# Nanobody substitutions against a molybdopterin synthase subunit

The target was the molybdopterin synthase sulfur carrier subunit from Actinomycetota.

Target sequence: MSEADGAAKVVFFGAAADRAGVREEKVPVRPDETLGDLWETLSERHPELLPLRATLVFAVNNEYAGPEAPVRDGDEVAVLPPVSGG

Starting nanobody, numbered sequentially along the chain: EVQLVESGGGLVRAGGSLRLSCAASLRTSDIFIGDMGWFRQDPGKEREFVAAIGASRGSPSYPDSVKGRFTISKDNARNAVYLQMNNLKPEDTAVYYCAVLGWGRSTGDEIDYWGQGTQVTVSS

Computed backbone of the complex, before any changes:
Amino acid sequence: MSEADGAAKVVFFGAAADRAGVREEKVPVRPDETLGDLWETLSERHPELLPLRATLVFAVNNEYAGPEAPVRDGDEVAVLPPVSGG
Amino acid sequence: EVQLVESGGGLVRAGGSLRLSCAASLRTSDIFIGDMGWFRQDPGKEREFVAAIGASRGSPSYPDSVKGRFTISKDNARNAVYLQMNNLKPEDTAVYYCAVLGWGRSTGDEIDYWGQGTQVTVSS
Repeated sequence: MSEADGAAKVVFFGAAADRAGVREEKVPVRPDETLGDLWETLSERHPELLPLRATLVFAVNNEYAGPEAPVRDGDEVAVLPPVSGG
Repeated sequence: EVQLVESGGGLVRAGGSLRLSCAASLRTSDIFIGDMGWFRQDPGKEREFVAAIGASRGSPSYPDSVKGRFTISKDNARNAVYLQMNNLKPEDTAVYYCAVLGWGRSTGDEIDYWGQGTQVTVSS
């Protein structure tokens, strides 16, 4: 039995996409996956995001979310940098 | 608020080792402790990522410059992280900062907390 049996679509915007090197990717999720768990997976894949962490905001299915929010199979997770250029 | 206390810095000869410690204390329950890690900075330069350890699974992350020489670990009961630095080189000389990369409150509070820094100096 696979430890993860679903996937979320992660979409990176602006500086987050630049640092990640991709605009979107699928990430395996477990039945009890939280956004905090998912972030740890993203930080393993894209350690270049760690310096930005303080400025990043996350949304699950277009709703801003914190680390305890569930992430389920088929969910879309947006990784959003600050919108101003500077 | 989160208070971070670093220790373990000092002067060491090249090839030597140091172990840095950082304890985080919460002064409010409004902040979820996220990833913890270490950054370093020379005067006049941007801070450089050195190591992080994930809040969920404890997965360590390192840049190539320190991979294989530095090891991050944590003690979840104490909200503390440690950085074991082996085979130190003069280019590792810097002020090392502990950081909590938390999620913060949605009301605009600071979601990234830093210690005061501890000097590490590696002499040839």

All structures and outcomes here came from prediction, and no affinity was measured.

## Trial 1: F32Y, E110T

Combining F32Y in CDR1 with E110T in CDR3 strengthened predicted binding over the starting design. The binder's Y32 lay against target P67, as phenylalanine had. E110 had made no lasting contact, whereas the shorter T110 rested on target A54 and hydrogen-bonded to its backbone. That anchor may explain the gain, though neither substitution was tested alone. The pair became the running best.

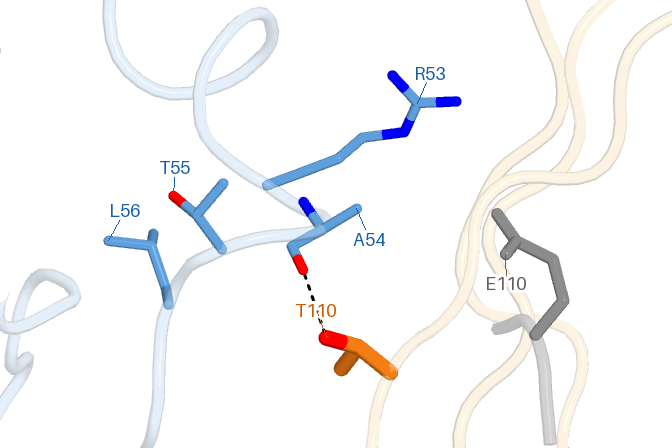
E110T near target R53 and A54, with the old binder laid onto the new pose (old side chain gray, new orange, target blue). Dashes in these pictures mark polar contacts in a single prediction; the text counts only contacts that most of the models share.

## Trial 2: D35L, S61A

D35L in CDR1 and S61A in CDR2 together had a positive predicted effect and were kept. The binder's D35 had hydrogen-bonded to target W39 and paired with R53. Leucine traded these for contact with W39 and S43, perhaps suiting the aromatic surface better than a charge did. Position 61 stayed at the interface's edge, while binder R57 switched its salt bridge from target E44 to E33.

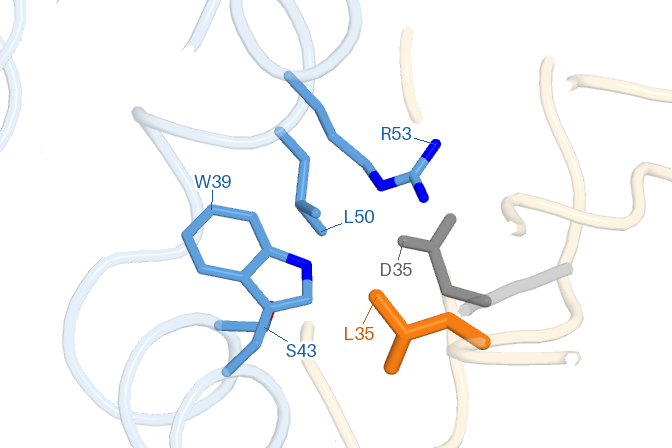
D35L beside target W39, S43, L50 and R53.

## Trial 3: S59R

With S59R in CDR2, the nanobody was more likely to bind, by the model. Serine had already touched target E40 and E44. Arginine kept those contacts and added a backbone hydrogen bond to E40 and a salt bridge to E44. A long, positive side chain plausibly complemented this acidic helix face, and R59 joined the running best.

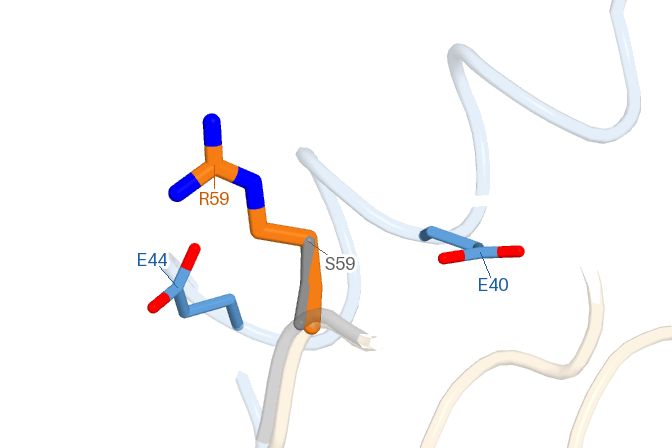
S59R beside target E40 and E44.

## Trial 4: Y32V, T110E

Predicted binding was much weaker with Y32V and T110E, so both were dropped. Valine still met target P67 and E68 but lost tyrosine's contact with G36. Glutamate formed a salt bridge to target R53 but gave up the hydrogen bond to A54's backbone. Either loss could have outweighed the new charge pair.

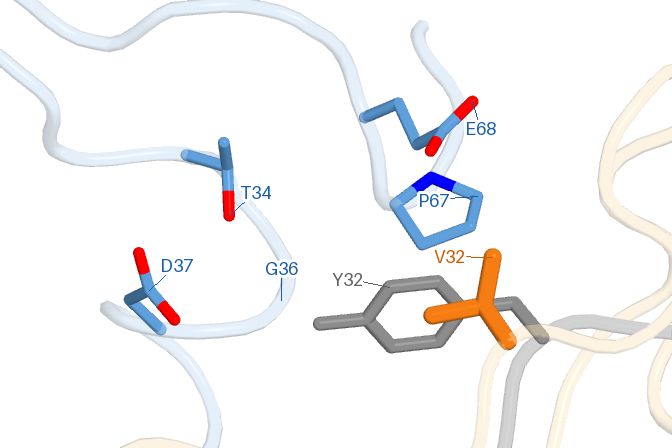
Y32V near target G36, P67 and E68.

## Trial 5: G102S

G102S in CDR3 left predicted binding about the same. Both residues hydrogen-bonded to target R53 through their backbone, so the added side chain apparently contributed little. The running best retained glycine.

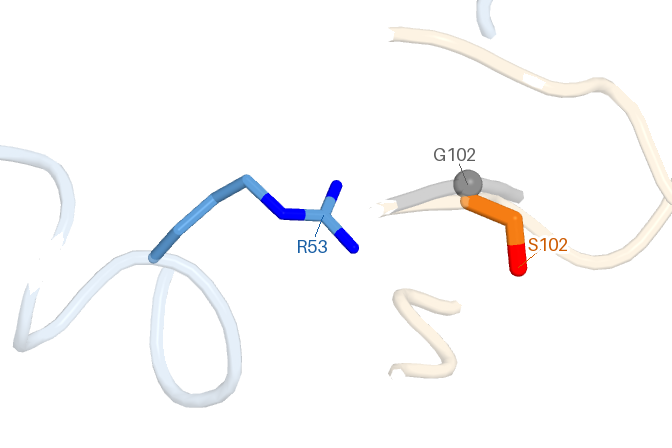
G102S beside target R53.

## Trial 6: A61S

The predicted effect of A61S was neutral, and alanine stayed. Serine preserved the contact with target S43 and added a hydrogen bond to its backbone, without evident benefit. This suggested that D35L had supplied the gain in trial 2, although the background had since changed.

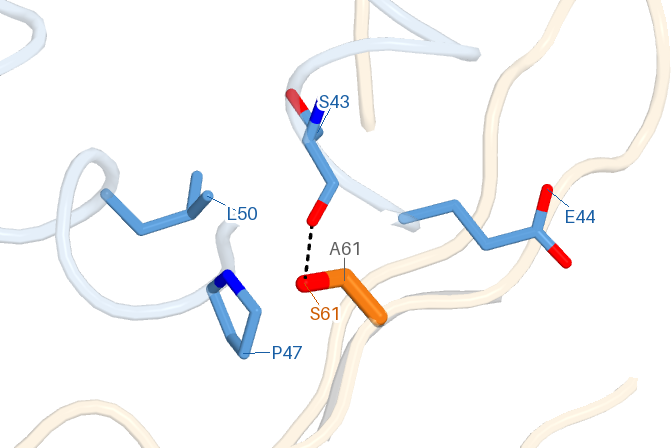
A61S near target S43, E44, P47 and L50.

## Trial 7: D112N

D112N in CDR3 made binding about equally likely, by the model, and was not adopted. A hydrogen bond replaced the salt bridge to target R53, and binder L101 and W103 gained contacts with that arginine. A neutral polar partner seemed sufficient here.

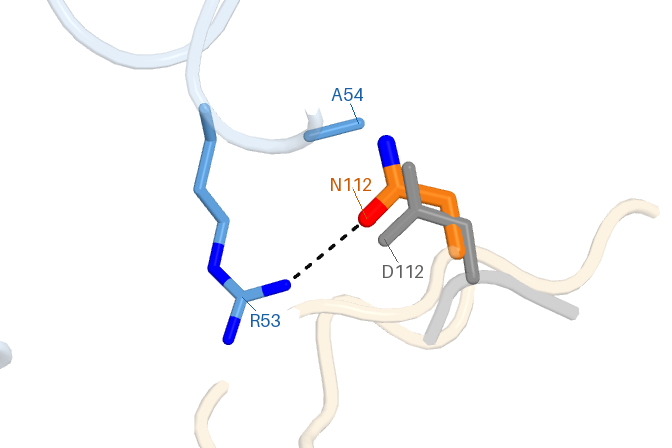
D112N near target R53 and A54.

## Trial 8: A61S, T110D

Pairing A61S with T110D weakened predicted binding, leaving the running best unchanged. Binder S61 again bonded to target S43, and since it had been neutral alone, T110D was the likelier cause. Aspartate kept the hydrogen bond to target A54 and gained a salt bridge to R53, so the contacts did not explain the decline. Stripping water from a carboxylate may have cost more than the pairing returned.

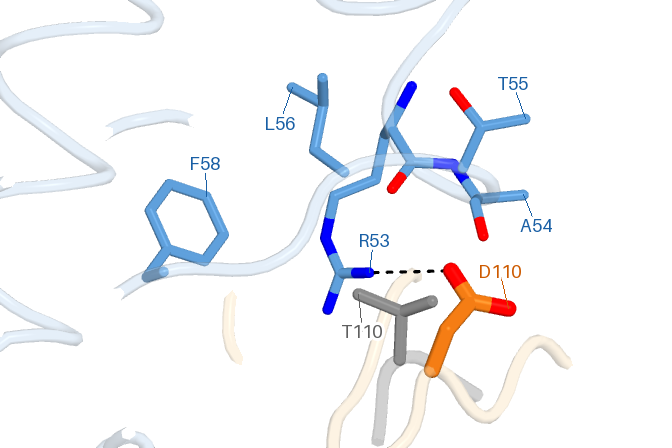
T110D near target R53, A54 and L56.

## Trial 9: G34A, P60E, D112S

G34A in CDR1, P60E in CDR2 and D112S in CDR3 had a large negative predicted effect and were discarded. Binder positions 34 and 60 only grazed the target before and after, though E60 put a negative charge near target E44. Unlike asparagine earlier, S112 held no contact with target R53. Binder R57 also lost its packing against target E40. The individual contributions could not be separated.

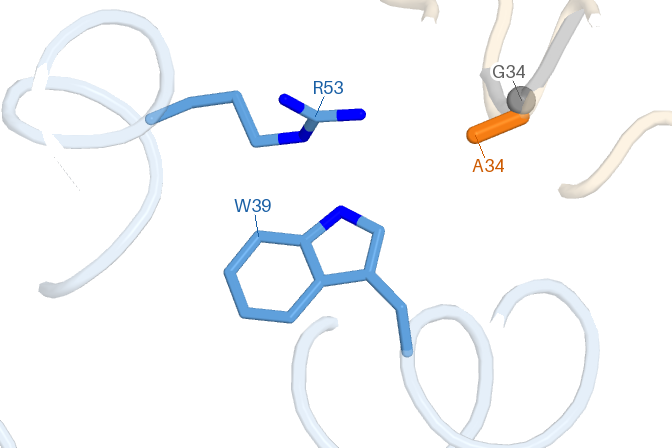
G34A near target W39 and R53.

## Trial 10: S56K

Predicted binding hardly changed with S56K in CDR2, and serine remained. Lysine replaced the hydrogen bond to target D37 with a salt bridge and kept the backbone bond to E40. Neighboring binder A55 lost its own bond to E40, possibly offsetting any benefit from the charge.

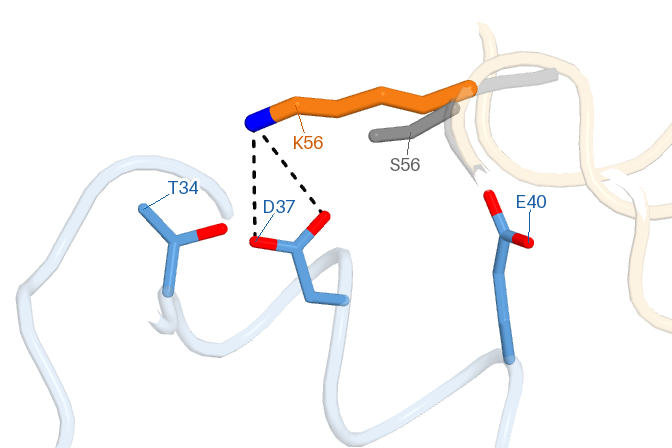
S56K near target T34, D37 and E40.

## Trial 11: A52K, R57P, P60I

The CDR2 substitutions A52K, R57P and P60I made the nanobody far less likely to bind, by the model, and were rejected. No reliable pose emerged. Binder A52 and P60 had been peripheral, but R57 had paired with target E33 and bonded to E40 through its backbone. Proline lacks both the charge and a backbone NH, making it a plausible but unproven cause.

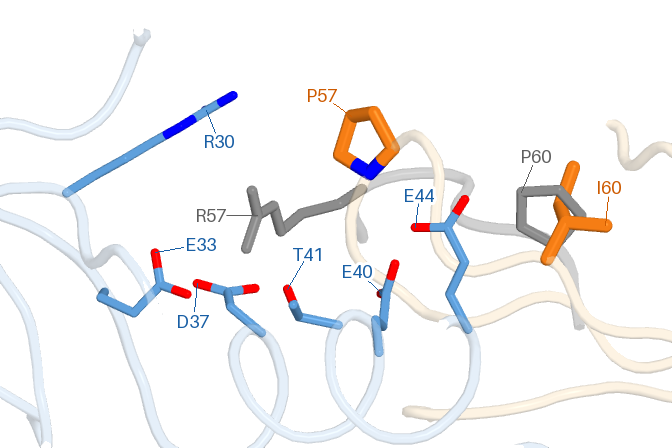
R57P and P60I near target E33, D37, E40 and E44, with the variant laid onto the earlier design's pose.

## Trial 12: G34W, G54L, A61R

G34W in CDR1, with G54L and A61R in CDR2, sharply weakened predicted binding, and none was kept. The binder's two glycines had skimmed target E40, and A61 had rested against S43. The variant could not be placed confidently, but three much larger side chains may have crowded the target helix or distorted the loops.

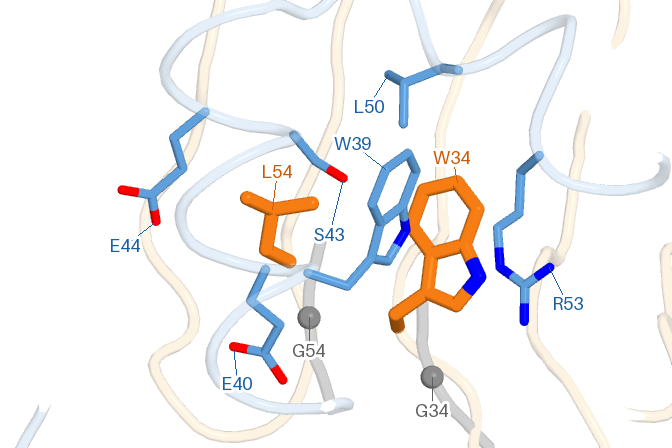
G34W and G54L near target W39, E40, S43 and R53.

## Trial 13: L35T

L35T alone had a strongly negative predicted effect, so leucine stayed. It had made only light contact with target W39 and S43. Threonine hydrogen-bonded to W39, as the original aspartate had, but binder A55 and R59 lost their backbone bonds to target E40, and A61 left S43. Leucine may therefore have helped seat the neighboring CDR2.

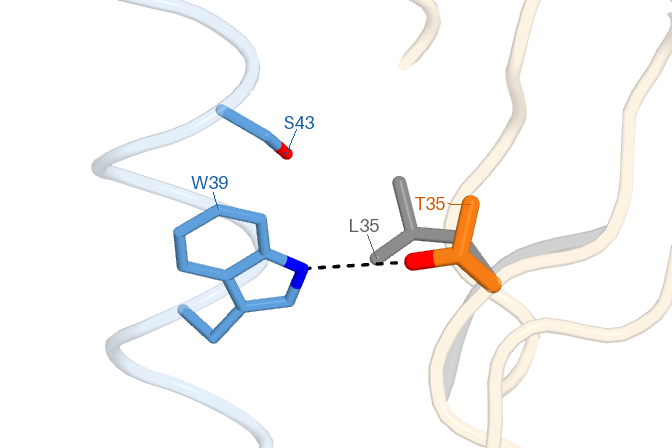
L35T beside target W39 and S43.

## Trial 14: G54N, G102L

By the model, G54N in CDR2 plus G102L in CDR3 made binding much less likely, and both were set aside. Binder G54 had lain near target E40, and G102 had bonded to R53. Without a dependable pose, the cause remained unclear. Position 102 had tolerated serine, so leucine may have been too bulky, or position 54 may have needed glycine's small size and flexibility.

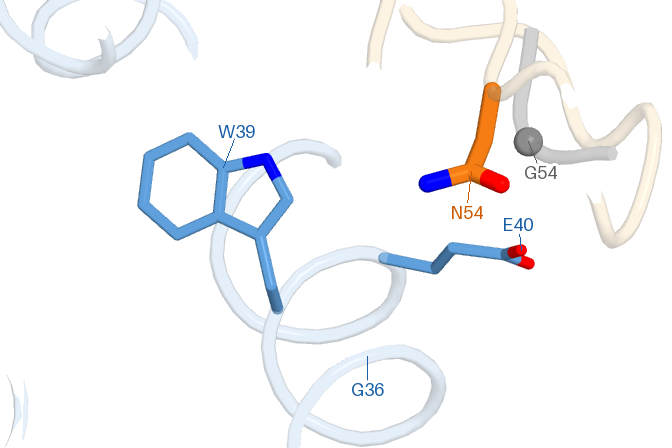
G54N near target G36, W39 and E40.

## Trial 15: G58R, P60T, G104Y

Predicted binding was stronger with G58R and P60T in CDR2 and G104Y in CDR3, and all three entered the running best. Their contacts did not explain why. Binder R58 kept glycine's backbone bond to target E40, T60 merely brushed E44, and position 104 still made no lasting contact. Extra positive charge near the acidic helix, or altered loop shape, may have helped.

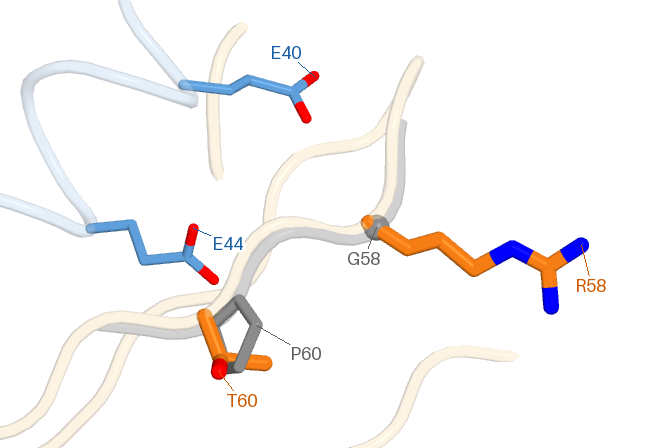
G58R and P60T near target E40 and E44.

## Trial 16: Y32D, S56A, T110R

The predicted effect of Y32D, S56A and T110R was strongly negative, and the running best stood. No trustworthy pose was found. The substitutions removed the binder's ring from target G36, P67 and E68, its hydroxyl partner for D37, and the threonine bonded to A54. They might also have placed like charges near target E68 and R53.

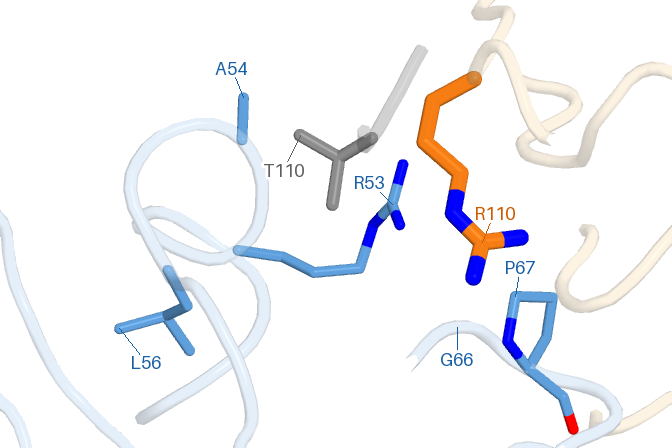
T110R near target R53, A54 and L56, with the variant laid onto the earlier design's pose.

## What the predictions favor

The best design came from trial 15 and carried F32Y, D35L, G58R, S59R, P60T, S61A, G104Y and E110T. Its predicted binding was much stronger than the start's, with a confidently modelled interface.

Final sequence: EVQLVESGGGLVRAGGSLRLSCAASLRTSDIYIGLMGWFRQDPGKEREFVAAIGASRRRTAYPDSVKGRFTISKDNARNAVYLQMNNLKPEDTAVYYCAVLGWYRSTGDTIDYWGQGTQVTVSS

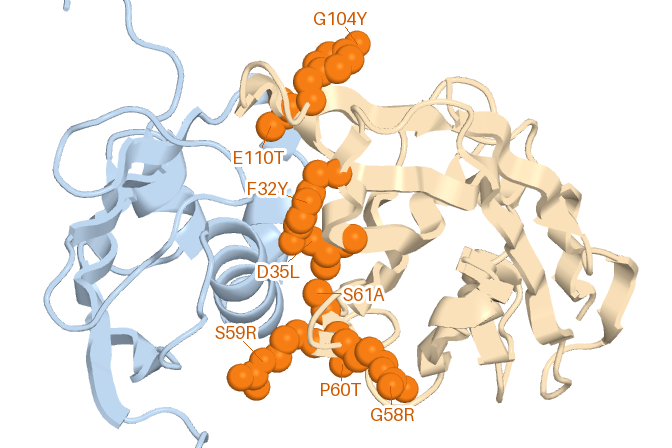
The whole final complex, with the target pale blue, the binder pale orange and side chains differing from the start as orange spheres.

The predictions favored a positively charged CDR2 against the target's acidic face. The backbone of binder residues 55–59 held target E40, while R57 paired with target D32, E33 and D37, and R59 with E44. Serine or lysine served at binder position 56, and alanine or serine at 61.

Binder aromatics covered the neighboring surface: Y32 at target G36, P67 and E68, W103 at W39, F58 and P67, and framework F49 at L50, though the last two positions were never varied. Leucine was preferred to threonine at binder position 35.

Around target R53 and A54, the model favored threonine at binder position 110, glycine or serine at 102, and aspartate or asparagine at 112. Designs fared worse with a charge at 110, proline at 57, a nonaromatic residue at 32 or replacements for G34 and G54, though always alongside other substitutions. An added salt bridge or hydrogen bond did not reliably strengthen predicted binding.